Q: What do we start from, and how does it sit?
The target is TusB, a sulfurtransferase complex subunit from Gammaproteobacteria: MMILHLINQSPFQNDNLNTCLRFIESPDSLLLIENGVYGALQKNPCCDLLQSLSKTTQIYALQPDVLARGIHEKLLPYVKQISYTDFVALSVSHHAVQSWL
The starting design is a 78-residue minibinder: SDEEREEFIKEQIKEMENAAKTLFEALLEELDDDEREEYEKKLEELEEEYEEIKAAGGDDYSAASSFFLGVILLVKNQ

The predicted pose of the binder on its target:
Amino acid sequence: MMILHLINQSPFQNDNLNTCLRFIESPDSLLLIENGVYGALQKNPCCDLLQSLSKTTQIYALQPDVLARGIHEKLLPYVKQISYTDFVALSVSHHAVQSWL
Amino acid sequence: SDEEREEFIKEQIKEMENAAKTLFEALLEELDDDEREEYEKKLEELEEEYEEIKAAGGDDYSAASSFFLGVILLVKNQ
Repeated sequence: MMILHLINQSPFQNDNLNTCLRFIESPDSLLLIENGVYGALQKNPCCDLLQSLSKTTQIYALQPDVLARGIHEKLLPYVKQISYTDFVALSVSHHAVQSWL
Repeated sequence: SDEEREEFIKEQIKEMENAAKTLFEALLEELDDDEREEYEKKLEELEEEYEEIKAAGGDDYSAASSFFLGVILLVKNQ
């Protein structure tokens, strides 16, 4: 079973990303959206866990949300920025979508 | 400039609305008539919430993002 994990809140604001990273497993994917894209910053509370996860799990950030916040040049190098079309494709290709509110 | 940022935001909102429509229409093609009616009602509820937030003067980008996410979850969690 492949789960697409969605994080829409900043790791500077709460522990939702940290909690997600403890449960996420291969072959799941992580997608950062809305304020969750701050979890893709080179300097963030979860960077060590994200680096470890990046070796086995795809980590995405929604590029429109990144651009709207002006942080596109400050992202971790292993986070792949994606479009709305890619977001739709990911949701279709995964068996479930888990939103971490 | 403020005008450039506004145009960027408006374009992103259009792209979110178009992506949500495309996804929902693809779902409807997979459903029988009874299921289709049920999901169309659920989409109408999401659209009403979206319009209410916009009418109340809420942040348009955040409203569109929540609507798009709502459609993703509706389609994926049936």

A: The binder's first helix lies against target P64, L67, Y84 and V88. Its third helix runs from target D65 and E34, across I33 and F87, to the strand carrying V97 and S99. All structures and binding outcomes here are computed, not measured.

Q: Which direction does predicted binding move with L73K in the binder?

A: Downward. L73, on the third helix, rests against target S99, and with lysine there the complex cannot be placed reliably. A charge may be hard to accommodate in this setting. The starting design remains the running best.

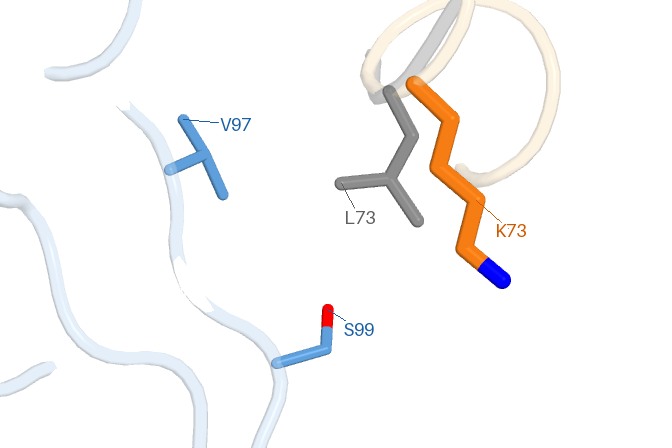
L73K near target V97 and S99, with the old side chain gray, the new one orange and target residues blue. The close-ups each come from a single predicted structure, whose polar contacts are dashed; the text counts only contacts that most of the models share.

Q: What is the predicted consequence of S65K+F68I for target engagement?

A: Probably weaker engagement. S65 hydrogen-bonds to target E34, while F68 nestles among target Y84, F87 and V88. The mutant's position is uncertain, and either a crowding lysine or the missing ring could be responsible.

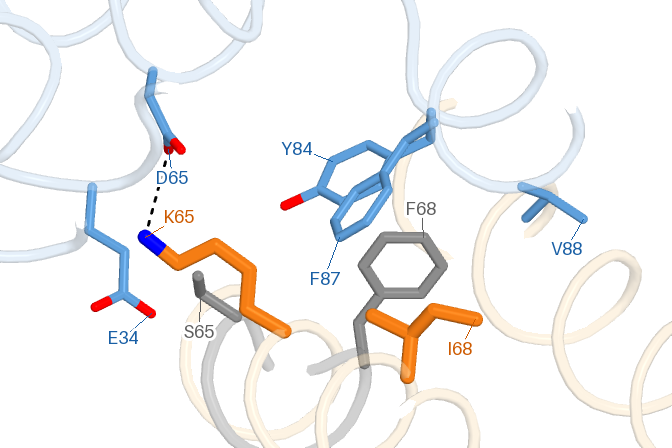
S65K+F68I with target E34, D65, Y84, F87 and V88.

Q: How does Q12S+A19L affect modelled binding strength?

A: It increases. On the first helix, A19 only grazes target Y84 and V88, whereas leucine settles against both, plausibly filling a hydrophobic gap. S12 gives up glutamine's contact with target P64, which binder F8 picks up. The mutations share the credit, and this becomes the running best.

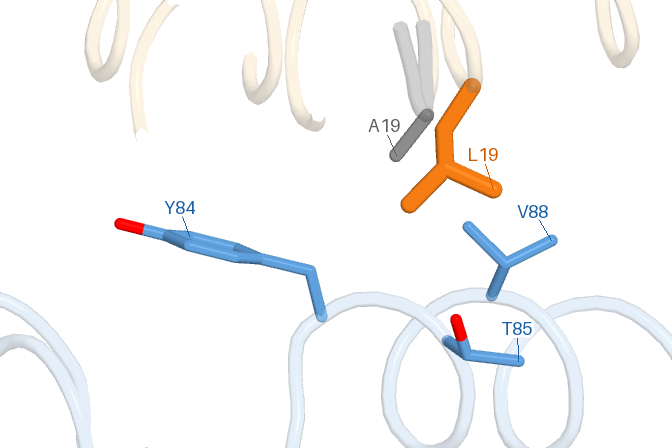
A19L beside target Y84, T85 and V88.

Q: Which way is binding expected to go with M16E+L19F?

A: Sharply downward, with no dependable arrangement of the complex. M16 and L19 both lean on target Y84. Glutamate may put a charge in a greasy contact, or phenylalanine may overfill it.

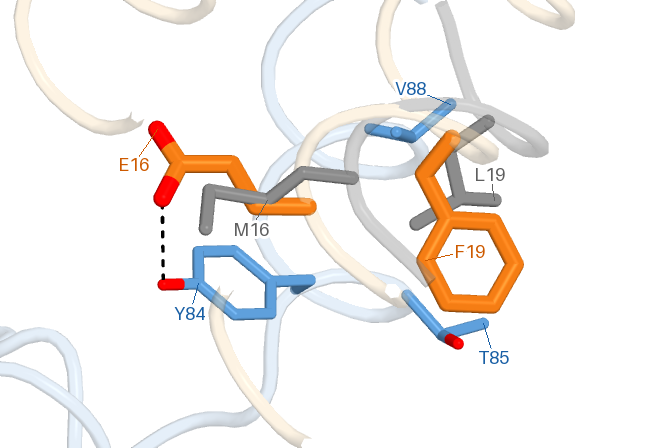
M16E+L19F by target Y84, T85 and V88.

Q: What does the prediction say about engagement with F8R+S65N?

A: Probably much weaker engagement. F8 covers target P64 and L67, and S65 bonds to target E34. The mutant has no trustworthy placement. Arginine may suit that nonpolar patch poorly, though the larger asparagine could also be at fault.

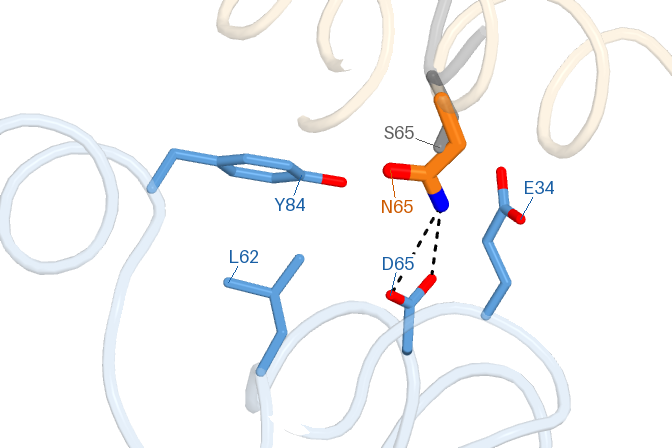
S65N among target E34, L62, D65 and Y84.

Q: What is the computed impact of S65R+L73I on binding strength?

A: It decreases greatly, and the binding geometry becomes uncertain. L73 only brushes target L6, V97 and S99 in the running best. Arginine might seem a natural partner for target E34, but it may not fit the serine's space. Its effect cannot be separated from the isoleucine's.

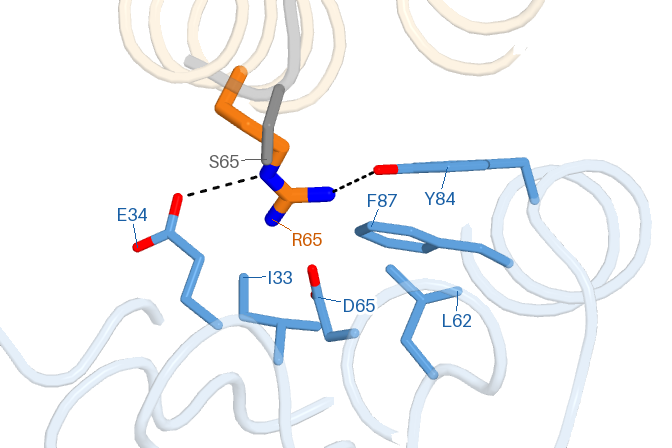
S65R with target I33, E34, L62, D65, Y84 and F87.

Q: Where does predicted binding head with E15N+F68D?

A: Steeply downward, without a reliable complex. E15 lies along target Y84, and F68 fills the patch formed by target Y84, F87 and V88. Burying aspartate there is the likelier problem, although neither mutation is isolated.

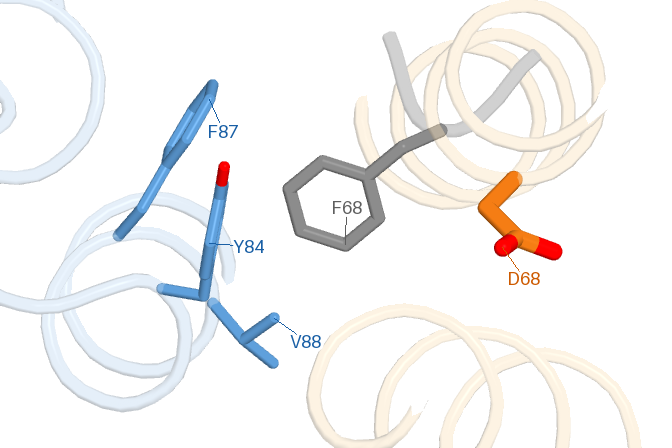
F68D laid onto the earlier design's pose, near target Y84, F87 and V88.

Q: What should L69W do to target engagement?

A: The prediction is for much weaker engagement. L69, on the third helix, touches target I33. With tryptophan the binder finds no convincing position, which suggests that the large ring does not fit.

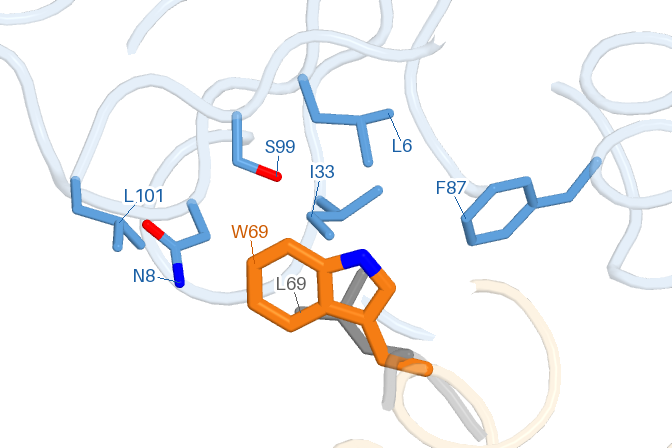
L69W amid target L6, N8, I33, F87, S99 and L101.

Q: How does modelled binding strength respond to L69V?

A: It increases greatly. Valine keeps the contact with target I33 and adds F87, while binder L73 now rests on target V97. Taken with the tryptophan result, this suggests a tight site where a compact side chain lets the helix seat better. This is the new running best.

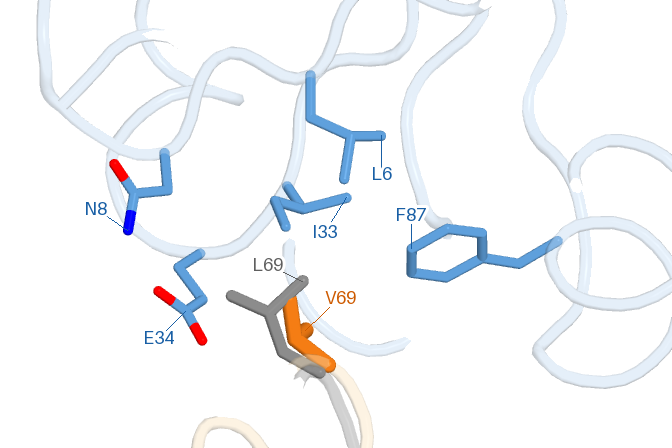
L69V near target L6, N8, I33, E34 and F87.

Q: Which direction does computed binding take with F8L+S12M?

A: Far downward, and the placement becomes doubtful. F8 now spans target P64, L67 and A68, and S12 sits against target Y84. Leucine may cover too little surface, or methionine may take up too much room.

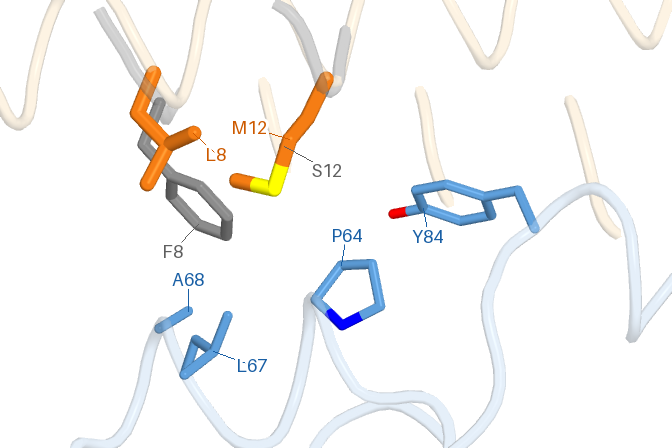
F8L+S12M facing target P64, L67, A68 and Y84.

Q: What consequence is expected for engagement with K21A+S65M?

A: Probably much weaker engagement. Position 21 makes no lasting target contact with either residue. M65 touches target E34 and L62 but loses the hydrogen bond to E34. Binder F8 and Y61 also leave target A68, and V69 leaves target I33, so suspicion falls on the methionine.

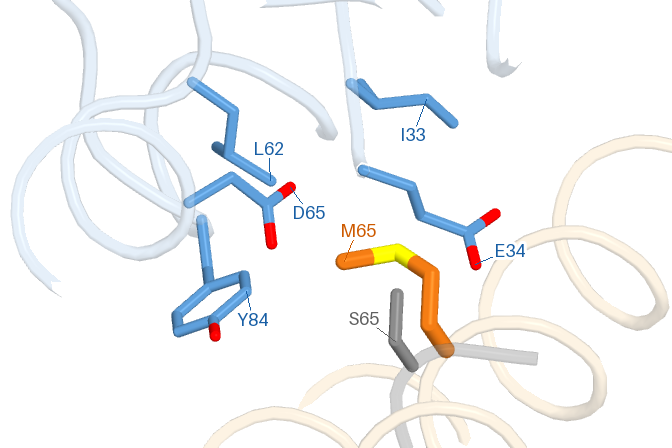
S65M with target I33, E34, L62, D65 and Y84.

Q: What impact does L23G have on predicted binding strength?

A: It is essentially unaffected. Leucine and glycine alike only skim target V88. Neighboring binder F24 gains contact with target V88 and V92, perhaps making up for the missing side chain. The running best stands.

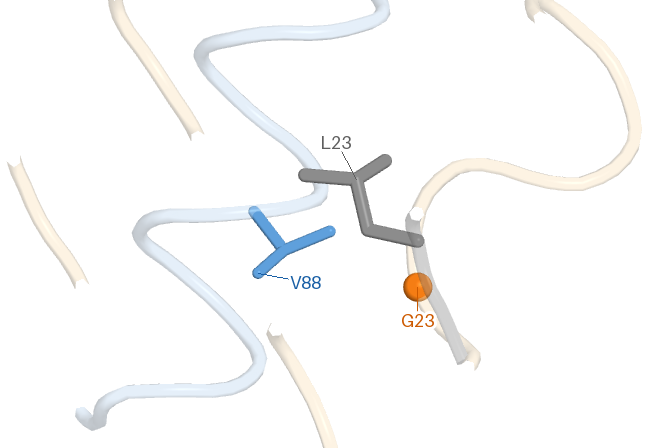
L23G opposite target V88.

Q: Which way does modelled binding move with S66T+I72V?

A: Downward. Position 66 hardly reaches target E34 either way, and V72 still meets target F87. Binder V69 loses F87, however, while L23 gains target V88 and K76 gains target A96. These mixed shifts do not clearly explain the drop.

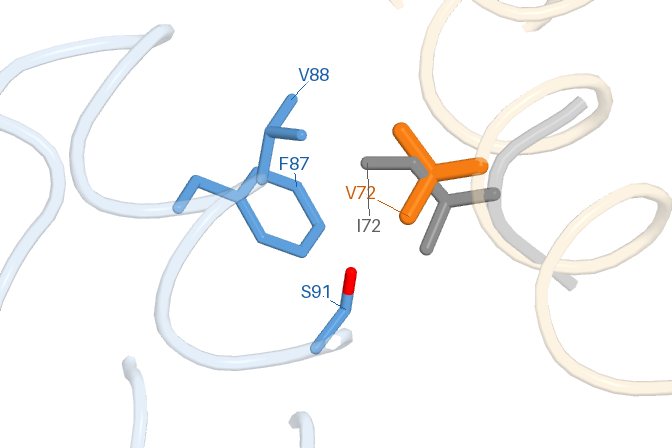
I72V beside target F87, V88 and S91.

Q: What is predicted for engagement with S65M alone?

A: Probably much weaker engagement. Again the hydrogen bond to target E34 disappears, along with the contacts to target A68 and I33, so K21A is not needed for the damage. The longer side chain reaches target L62 but probably props the helix away from its seat.

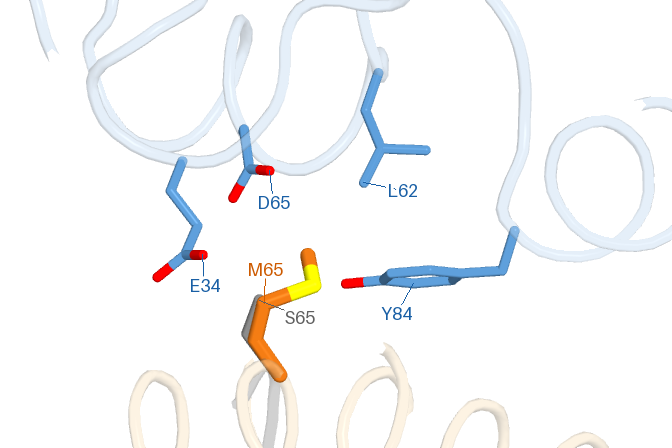
S65M near target E34, L62, D65 and Y84.

Q: How does L19N+Y61H bear on computed binding strength?

A: It decreases greatly. Y61 hydrogen-bonds to target D65 and Y84 and to the backbone at P64 and D65, whereas histidine keeps only the contact with target A68. N19 trades target Y84 for V88 and a hydrogen bond to T85. Losing the tyrosine's network and the leucine's hydrophobic contact may both count.

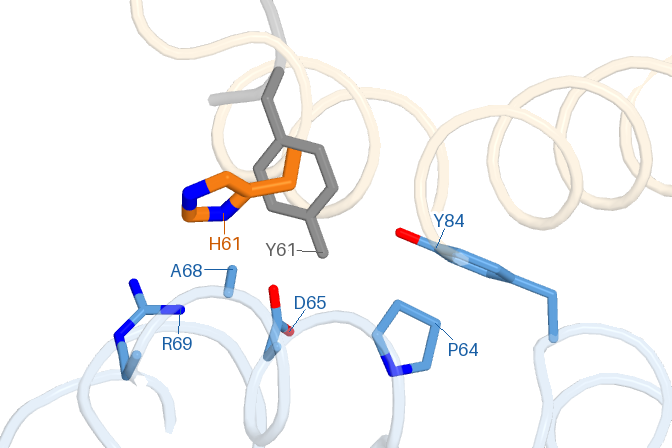
Y61H among target P64, D65, A68, R69 and Y84.

Q: In which direction is binding expected to shift with L23I+Y61Q?

A: Downward. I23, like leucine, scarcely meets target V88. Q61 keeps hydrogen bonds to target D65 and Y84 but not those to the backbone. The first helix rearranges its contacts, and binder S65 loses its bond to target E34. Glutamine seems only a partial substitute for tyrosine, though I23 may contribute.

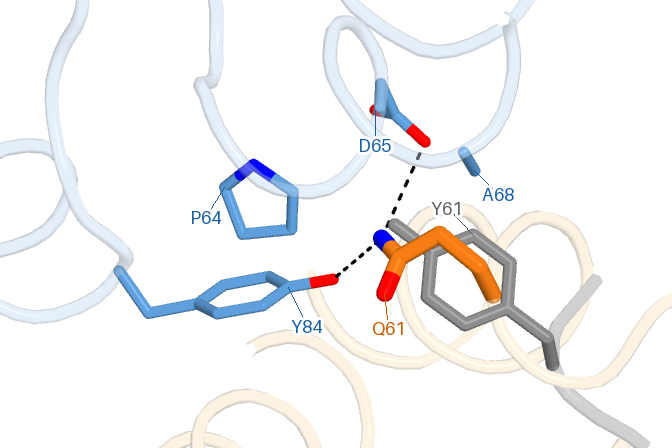
Y61Q with target P64, D65, A68 and Y84.

Q: What does the prediction give for engagement with E15Q?

A: Probably no change. Glutamine lies along target Y84 just as glutamate does, suggesting that this contact does not depend on the charge. E15 stays in the running best.

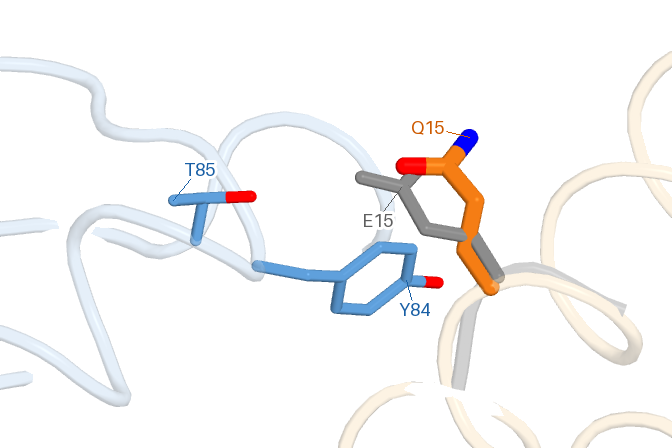
E15Q next to target Y84 and T85.

Q: What is the modelled impact of L73K+K76A on binding strength?

A: It increases, and both mutations are carried forward. K73 keeps the contact with target V97 and hydrogen-bonds to S99. A76 gives up lysine's bonds to the backbone of target S91 and H94 but still touches S91 and V97. Binder N77 gains a bond to the V97 backbone, and L23 and I72 settle against target V88.

L73K alone is unfavorable in the starting design, so context matters. Removing the nearby lysine may relieve crowding or repulsion, but the mutations adopted in between could also explain the reversal.

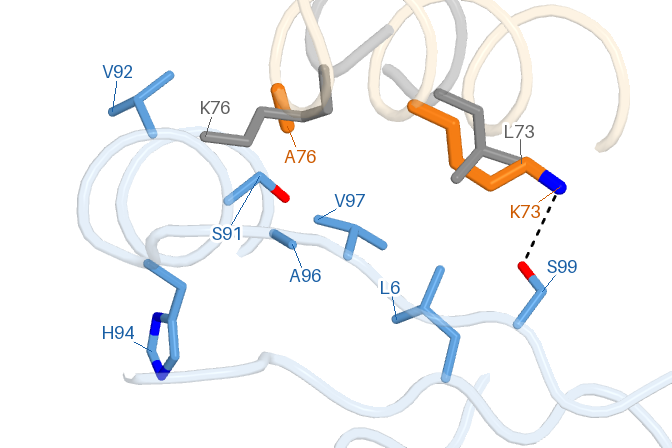
L73K+K76A along target L6, S91, V92, H94, A96, V97 and S99.

Q: Which design is best overall?

A: The one carrying Q12S+A19L+L69V+L73K+K76A, which has a confidently modelled interface and is predicted to bind far better than the start: SDEEREEFIKESIKEMENLAKTLFEALLEELDDDEREEYEKKLEELEEEYEEIKAAGGDDYSAASSFFVGVIKLVANQ

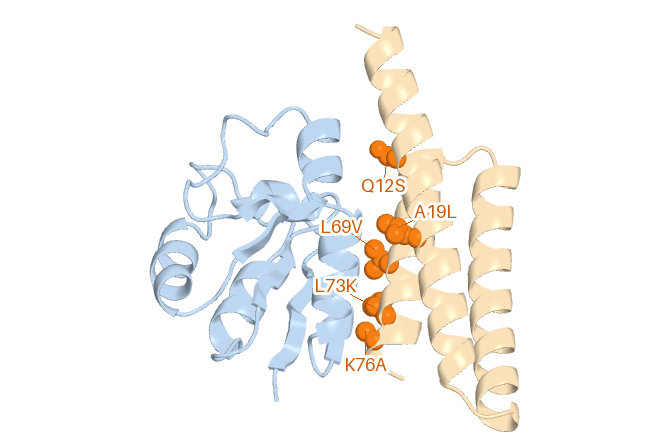
The final complex, with the target pale blue, the binder pale orange and side chains that differ from the start as orange spheres.

Q: What does this target want from a binder?

A: The predictions favor hydrophobic cover for target Y84, F87 and V88, supplied by binder F68, I72, M16 and L19, with F8 over target P64, L67 and A68. Much of that evidence comes from paired mutations. The clearest lessons concern size: a compact valine at binder position 69 against target I33 and F87, and a small serine at 65 bonding to target E34.

They also favor tyrosine at binder position 61, bonding to target D65 and Y84, and K73 together with A76 along the strand at target V97 and S99. Binder positions 15 and 23 tolerate some change. What they disfavor is bulk at 65 or 69 and, more tentatively, charge at 8, 16 or 68, where the binder covers nonpolar surface.